Student: The target is an RNA 2',3'-cyclic phosphodiesterase from candidate-phyla bacteria, and the binder is a 64-residue minibinder.

Target: MARVFVAVPISSELQKEILGWEGGFQKLPVRWLSGKNLHITLVPPWEERDPNEVARLLENLRGTLPQFSFLLEHVAYGPNSREPRLIWAEGKSPQSIIELKTAIEECLALPIDEKPFRLHLTLARFRPETFSSFPIKKLDERVMWEEYVTSFVLVESHLSPQGADYEVLYEVKL

Starting binder: MSRKLSKAEAREYAEERKIGYYISAIRAIAAEGELGQIDDEKLLHILQQMPLSELEALYKALRQ

Predicted complex (target, then binder):
């Protein structure tokens, strides 16, 4: 069994821009994701017995969906104000990412998620009980992080006490 | 040349994938309450005994 998910990878150019921005927030007692672990989740993690078969199914989507851009424009604590436990960047969801997510769900015979897709990129995680000691309680930062999407990836998540380590198992070009 | 799964094998595998998807999603929802690891292990044991239709109904109830 492998813990896998499907995601849009983040380019090394955008990774560097994000990491540079994070330098202004080093005093926050949070676990920043490494640049290589940054991603936009399309299908959340599940336990998979045959990742190679998933890759073969996803290969059927190669070249069938448009490339597109997205813009992340706001950084805040999330997922809600009652119990913050992450820092994320959000933006308006382009129709093409919604269509990509649906196509992947159909390709894998997974349920179609009827809730609206929220474009977000997790930057950091923290234990909710530590939030009361944070030097900044409101985070409302404007950014202009553009990305051009040319592929999606099947990723294996290796969880340890030290955090998550992500391994790209397969890449499908749009 | 590798052999394709039969239609019956592909359907069974797709059902197994849905089961894995729902179990993982339900465990993630429960973990939002920061429950202990022992509670997660007990939850997993319970979920593994449920048929797909009950997992789907539970997931939908927890989401809305």
């Amino acid at each position: 069994m492998a813990r896998v998910f499907v995601a849009v990878p983040i380019s090394s150019e955008l990774q560097k821009e994000i990491l540079g921005w994070e330098g202004g927030f080093q005093k926050l007692p949070v676990r920043w994701l490494s640049g290589k672990n940054l991603h936009i989740t399309l299908v959340p993690p599940w336990e998979e017995r045959d990742p190679n078969e998933v890759a073969r199914l996803l290969e059927n989507l190669r070249g069938t969906l448009p490339q597109f851009s997205f813009l992340l424009e706001h950084v805040a604590y999330g997922p809600n104000s009652r119990e913050p436990r992450l820092i994320w960047a959000e933006g308006k969801s382009p129709q093409s990412i919604i269509e990509l997510k649906t196509a992947i769900e159909e390709c894998l015979a997974l349920p179609i998620d009827e809730k609206p897709f929220r474009l977000h990129l997790t930057l950091a995680r923290f234990r909710p009980e530590t939030f009361s000691s944070f030097p900044i309680k409101k985070l409302d930062e404007r950014v202009m992080w553009e990305e051009y999407v040319t592929s999606f990836v099947l990723v294996e998540s290796h969880l340890s006490p030290q955090g998550a380590d992500y391994e790209v198992l397969y890449e499908v070009k749009l | 040349m590798s052999r394709k799964l039969s239609k019956a094998e592909a359907r069974e595998y797709a059902e197994e994938r849905k089961i894995g998807y729902y179990i993982s999603a339900i465990r993630a929802i429960a973990a939002e309450g920061e429950l202990g690891q022992i509670d997660d292990e007990k939850l997993l044991h319970i979920l593994q005994q449920m048929p797909l239709s009950e997992l789907e109904a539970l997931y939908k109830a927890l989401r809305q």

Where does it sit?

Tutor: Mainly its first helix lies across target Val43 to Glu53 and Leu108 to Lys115, where hydrophobic side chains mix with charged ones. All structures and binding effects here are computed, not measured. Each mutant is compared with the parent, the best binder so far.

Student: How would you characterise the impact of Tyr13→Phe, Glu34→Asp and Arg63→Leu?

Tutor: The predicted complex is greatly destabilised, with no reliable pose. Phenylalanine lacks the hydroxyl for hydrogen bonding to target Glu48, and leucine replaces an arginine resting against target Lys115. Binder Glu34 has no steady contact. The blame cannot be divided.

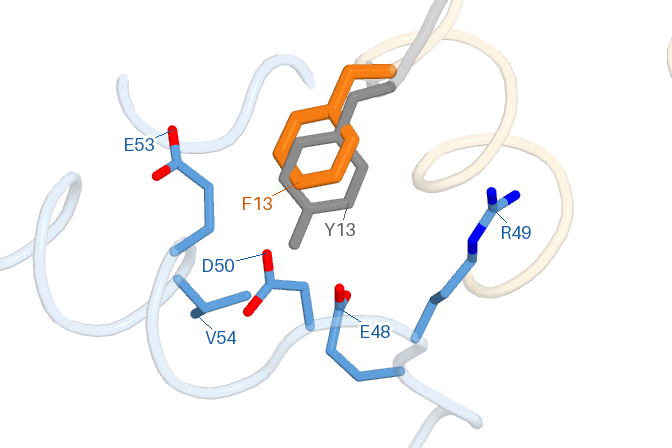
Tyr13→Phe near target Glu48, Asp50 and Glu53, with the old side chain gray, the new orange and target residues blue. Dashes in these pictures mark polar contacts in a single prediction; the text goes by what most predictions agree on, which may be fewer bonds.

Student: With Leu5→Asn and Tyr22→Asn, should we expect improvement?

Tutor: No, expect a steep decline and no dependable placement. Binder Leu5 only grazes target Glu53, but Tyr22 lies against target Pro111, a nonpolar ring that a small amide probably covers poorly.

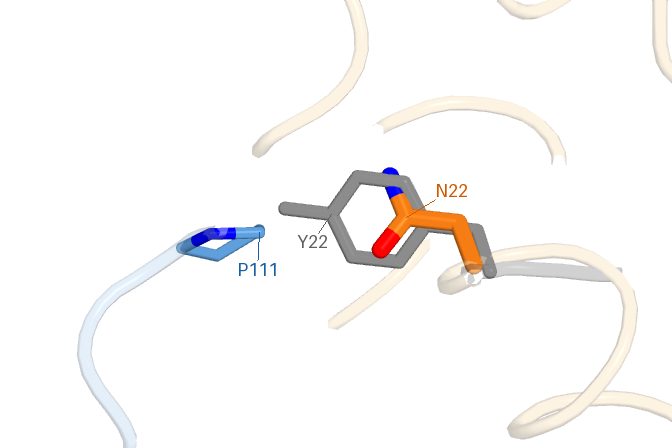
Tyr22→Asn beside target Pro111.

Student: Can Glu16→Gln, Lys18→Trp and Ser24→Tyr be regarded as beneficial?

Tutor: No, they are predicted to be very detrimental, leaving the pose uncertain. Glutamine cannot keep the salt bridge to target Arg49, and the large rings may crowd target Pro111 and Trp46.

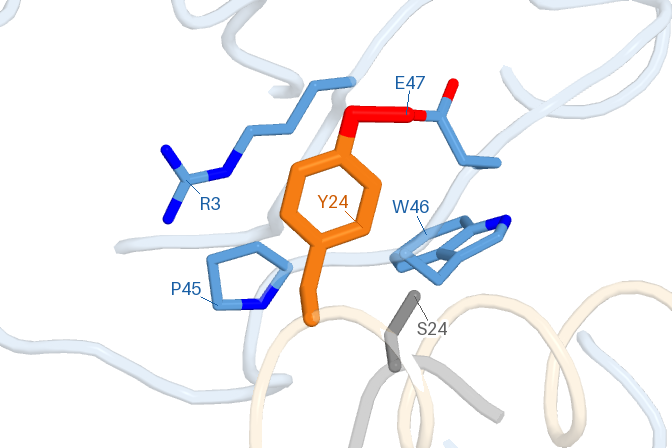
Ser24→Tyr near target Pro45, Trp46 and Glu47.

Student: Are Tyr13→Arg, Tyr22→Asn and Arg63→Pro harmful or helpful?

Tutor: Very harmful in the model, which finds no convincing pose. Arginine might seem suited to target Glu48 and Asp50, but target Arg49 is also close, and the binder gives up the side chains that meet target Pro111 and Lys115.

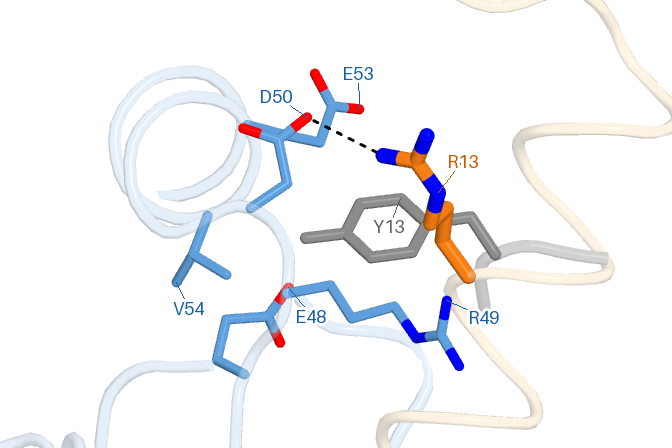
Tyr13→Arg near target Glu48, Arg49 and Asp50.

Student: Could Tyr13→Gln and Gly20→Ser boost binding?

Tutor: Yes, a boost is predicted, and this becomes the parent. Gln13 trades tyrosine's broad packing for a hydrogen bond to target Asp50, while Ser20 adds one to the backbone of target Glu47. Either may supply the gain. Binder Leu5 also settles against target Glu53, while Ser24 loosens from target Trp46.

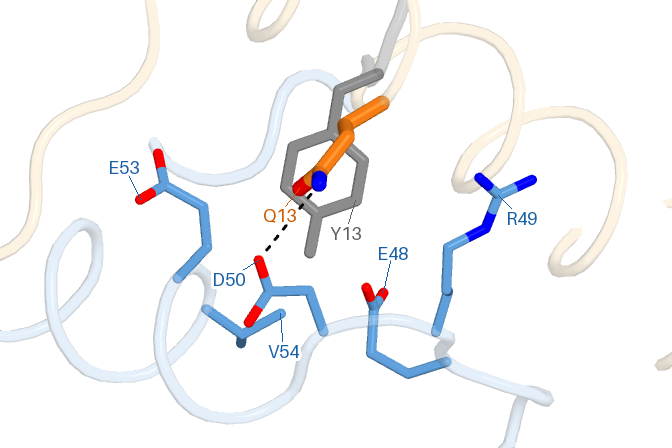
Tyr13→Gln near target Glu48, Asp50 and Glu53.

Student: How is binding affected by Ile29→Leu, Lys60→Arg and Arg63→Met?

Tutor: Very negatively, by prediction. Binder positions 29 and 60 make no lasting target contact before or after. Methionine still touches target Lys115 but loses the salt bridge that Arg63 forms with target Asp113 in this parent, the likeliest cause.

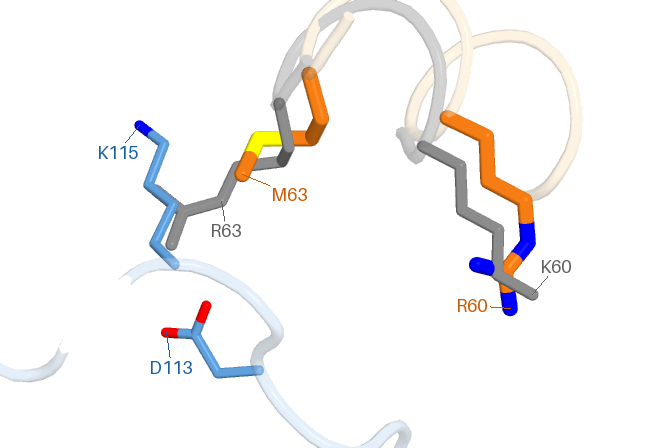
Arg63→Met and Lys60→Arg with target Asp113 and Lys115.

Student: What do Arg17→Tyr, Glu32→Gln and Arg63→Leu do to the bound state?

Tutor: They severely destabilise it in the model, and no clear pose emerges. Binder Arg17 packs against target Trp46 and Leu110, pairs with Glu48 and hydrogen bonds to the Leu108 backbone. Tyrosine cannot supply its charge, and the other substitutions remove salt bridges to target Arg85 and Asp113.

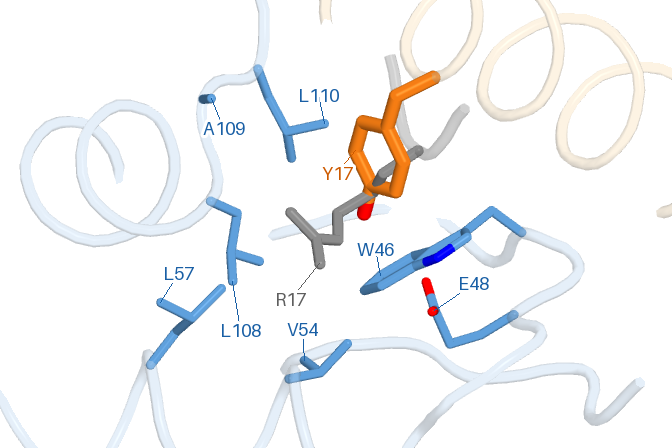
Arg17→Tyr among target Trp46, Glu48, Leu108 and Leu110.

Student: Would Gln13→His and Ser24→Val improve the binder?

Tutor: No, expect a decline. His13 hydrogen bonds to target Glu48 instead of Asp50, and binder Arg17 loses its salt bridge to Glu48, perhaps through competition. Binder Lys18 also leaves target Pro111, while Val24 merely brushes the target.

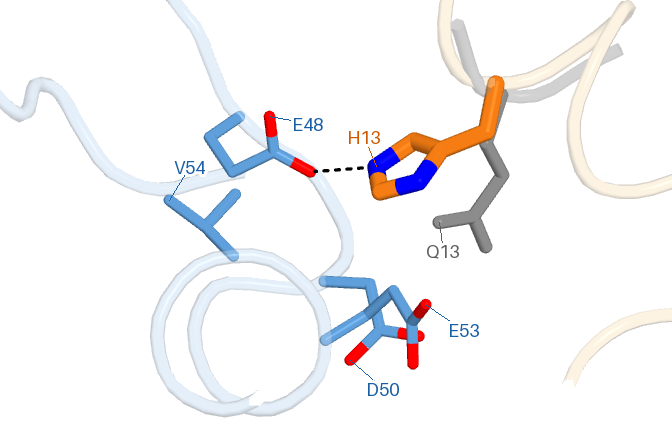
Gln13→His near target Glu48, Asp50 and Glu53.

Student: Do Glu16→Ile, Lys18→Asp and Ser20→Gly benefit target engagement?

Tutor: No, the prediction is strongly detrimental, without a trustworthy pose. The replaced side chains supply a salt bridge to target Arg49, packing against Pro111 and a hydrogen bond to Glu47, so several losses may add up.

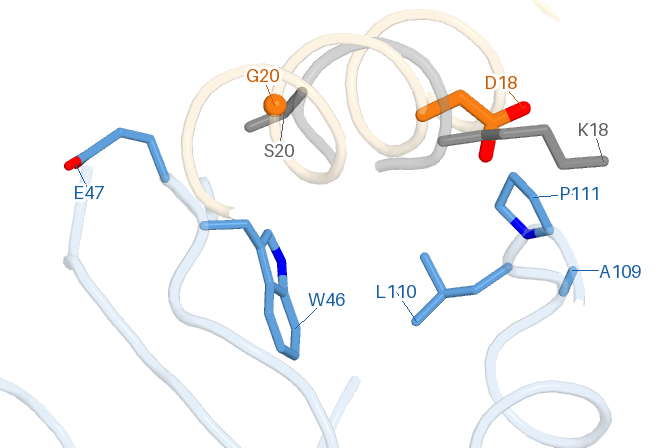
Lys18→Asp and Ser20→Gly near target Glu47 and Pro111.

Student: Do Gln13→Asn, Tyr21→Arg and Arg63→Glu harm or help?

Tutor: They are predicted to do great harm. The shorter Asn13 loses the hydrogen bond to target Asp50, and Glu63 cannot pair with target Asp113. Arg21 keeps target Pro44 and Leu110 and reaches Trp46, but gives up Val43 and Pro111; that nonpolar patch probably prefers a ring.

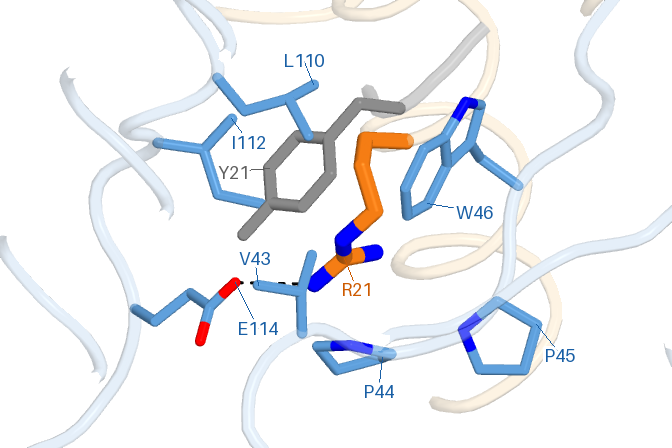
Tyr21→Arg near target Val43, Pro44, Trp46 and Leu110.

Student: Might Lys4→Arg, Lys18→Arg and Ala25→Gly strengthen binding?

Tutor: Yes, the model favors them, giving a new parent. Arg18 stays against target Pro111 and adds packing and a backbone hydrogen bond at target Ala109, a plausible source of the gain. Arg4 sits near the like-charged target Arg56, and Gly25 makes no steady contact.

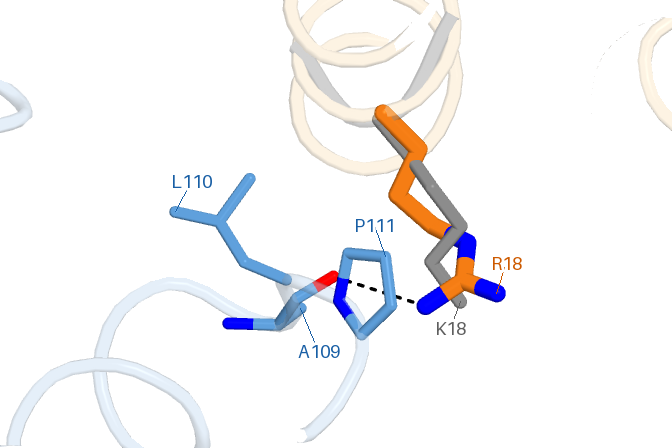
Lys18→Arg beside target Ala109, Leu110 and Pro111.

Student: How does binding respond to Arg18→Lys, Ala57→Arg and Arg63→Met?

Tutor: Negatively, in the prediction. Lys18 loses target Ala109, and Met63 loses the salt bridge to target Asp113 and the backbone hydrogen bond with Lys115. Binder position 57 still has no stable contact.

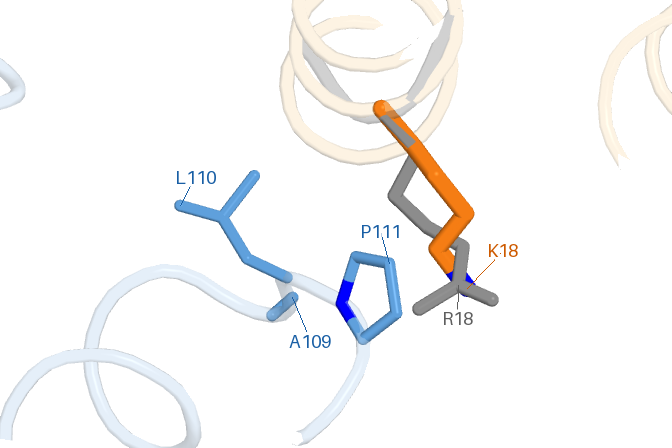
Arg18→Lys beside target Ala109 and Pro111.

Student: What is the impact of Leu5→His and Ser20→His?

Tutor: The computed complex is about as stable as before, so the parent stays. His5 adds a hydrogen bond to target Glu53. His20 keeps the one to the target's Glu47 backbone but swaps packing against Trp46 for Met1 and Glu47, and binder Arg63 loses its hydrogen bond with target Lys115. These may cancel.

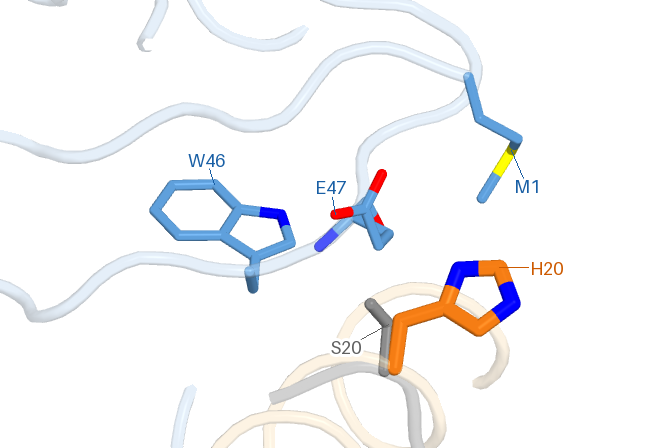
Ser20→His near target Met1, Trp46 and Glu47.

Student: Should we expect improvement from Glu16→Phe, Arg17→Glu and Lys60→Leu?

Tutor: No, expect a sharp decline, with no settled pose. The salt bridges to target Arg49 and Glu48 both become impossible, and Glu17 would probably repel Glu48. Binder Lys60 only skims target Glu114.

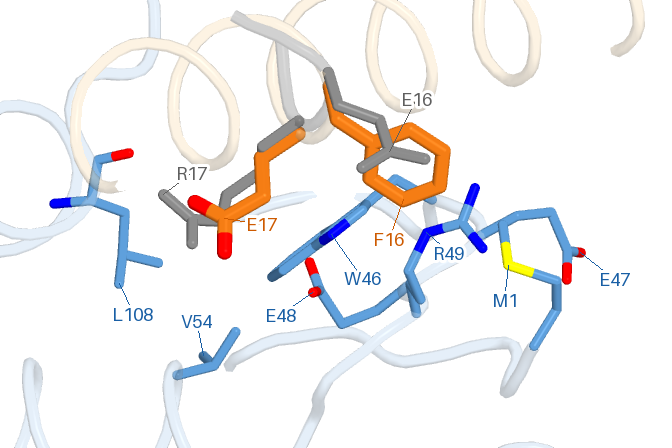
Arg17→Glu and Glu16→Phe, overlaid on the parent's pose, near target Trp46, Glu48 and Arg49.

Student: Are Gln13→Tyr and Arg18→Lys beneficial?

Tutor: No, they are predicted to be inconsequential. Tyr13 regains its broad packing and hydrogen bonds to target Glu48 and the Asp50 backbone, while Lys18 loses target Ala109. Either the effects offset, or neither Gln13 nor Arg18 matters much individually.

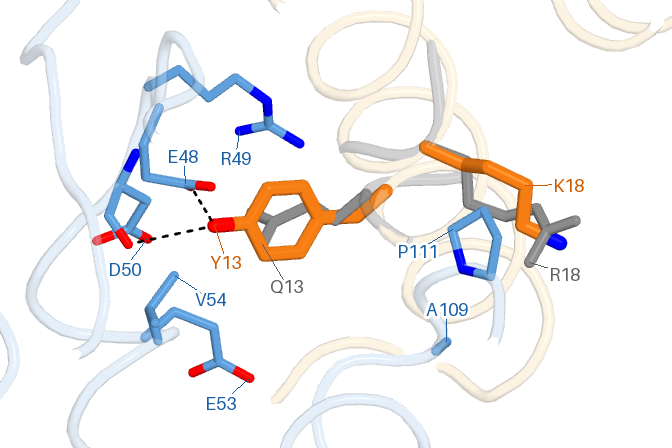
Gln13→Tyr and Arg18→Lys near target Glu48, Asp50, Ala109 and Pro111.

Student: Are Arg17→Lys and Glu32→Asp harmful or helpful?

Tutor: Very harmful by prediction, with no reliable placement, although both charges are kept. Lysine lacks the branched head with which arginine can engage target Glu48 and Leu108 together, and aspartate may fall short of target Arg85.

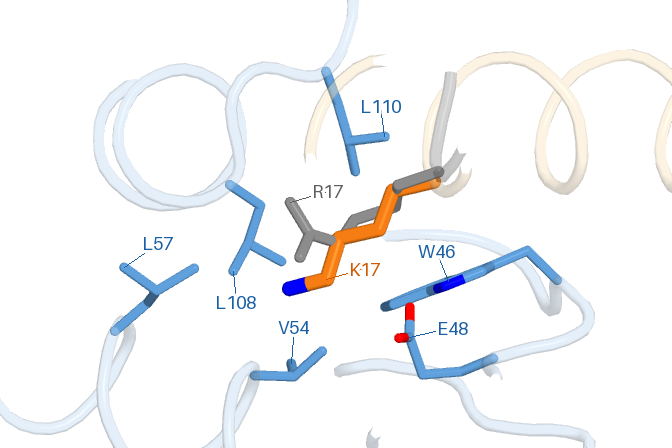
Arg17→Lys, overlaid on the parent's pose, near target Trp46, Glu48 and Leu108.

Student: Could Glu32→Arg and Glu34→Gln boost binding?

Tutor: No, predicted binding stays about level. Arg32 loses the salt bridge to target Arg85 but still packs against it, and Gln34 has no steady contact. That bridge looks dispensable, which points toward binder position 17 in the previous mutant's decline.

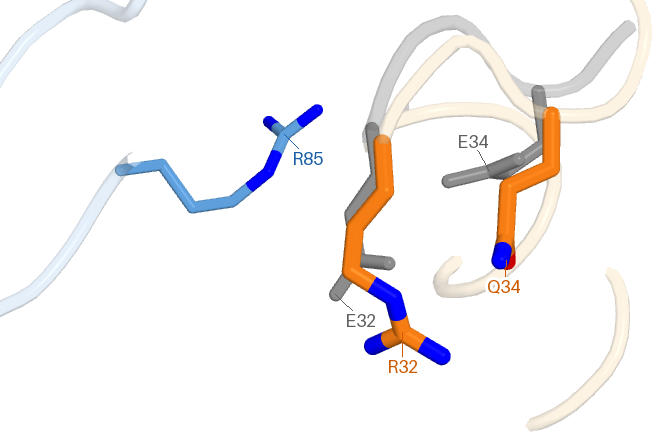
Glu32→Arg and Glu34→Gln with target Arg85.

Student: How is binding affected by Ser24→Val, Ala30→Val and Gly33→Ser?

Tutor: Positively, in the model, and this becomes the parent. Val24 packs against target Pro45 as well as Trp46, nonpolar surfaces that suit it. Val30 has no lasting contact, Ser33 grazes target Glu83, and binder Glu32 gains a backbone hydrogen bond with target Arg85. Val24 also appears in the weaker His13 mutant, so any benefit may depend on context.

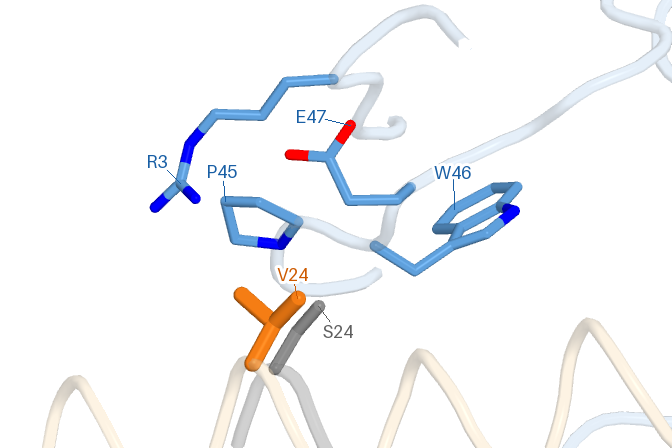
Ser24→Val near target Pro45 and Trp46.

Student: How do Glu16→Arg and Arg63→Leu affect the bound state?

Tutor: They are predicted to destabilise it. Arg16 packs against target Arg49, but like charges replace a salt bridge. Leu63 still touches target Lys115, yet loses the hydrogen bond there and the bridge to Asp113.

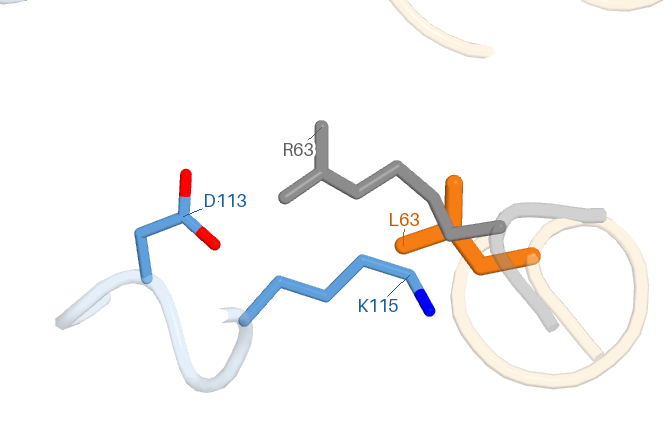
Arg63→Leu near target Asp113 and Lys115.

Student: Which design is best overall?

Tutor: The one carrying Lys4→Arg, Tyr13→Gln, Lys18→Arg, Gly20→Ser, Ser24→Val, Ala25→Gly, Ala30→Val and Gly33→Ser. It is predicted to be far better than the start, with a confidently modelled interface.

Final binder: MSRRLSKAEAREQAEERRISYYIVGIRAIVAESELGQIDDEKLLHILQQMPLSELEALYKALRQ

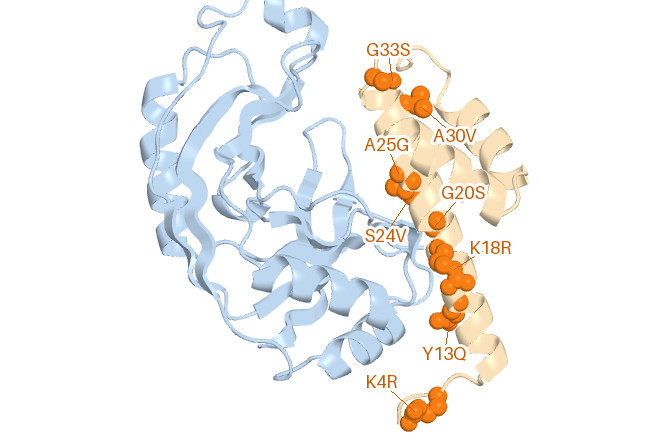
The final complex, with the target pale blue, the binder pale orange and side chains that differ from the start as orange spheres.

Student: So what does this target want from a binder?

Tutor: The predictions favor a helix with Arg17 against target Trp46, Glu48, Leu108 and Leu110, and aromatic Tyr21 and Tyr22 over the nonpolar patch around target Pro111. They favor acidic Glu16 for target Arg49 and basic Arg63 for target Asp113. Around these, glutamine or tyrosine fits at binder position 13, arginine or lysine at 18, a hydrogen-bond donor at 20 and, in the final setting, valine at 24. The charge at 32 seems flexible.

They argue against replacing Arg17, even with lysine, removing the charges at 16 or 63, or exchanging the rings at 21 and 22 for polar chains. Because every mutant combines substitutions, each single-position preference remains an inference.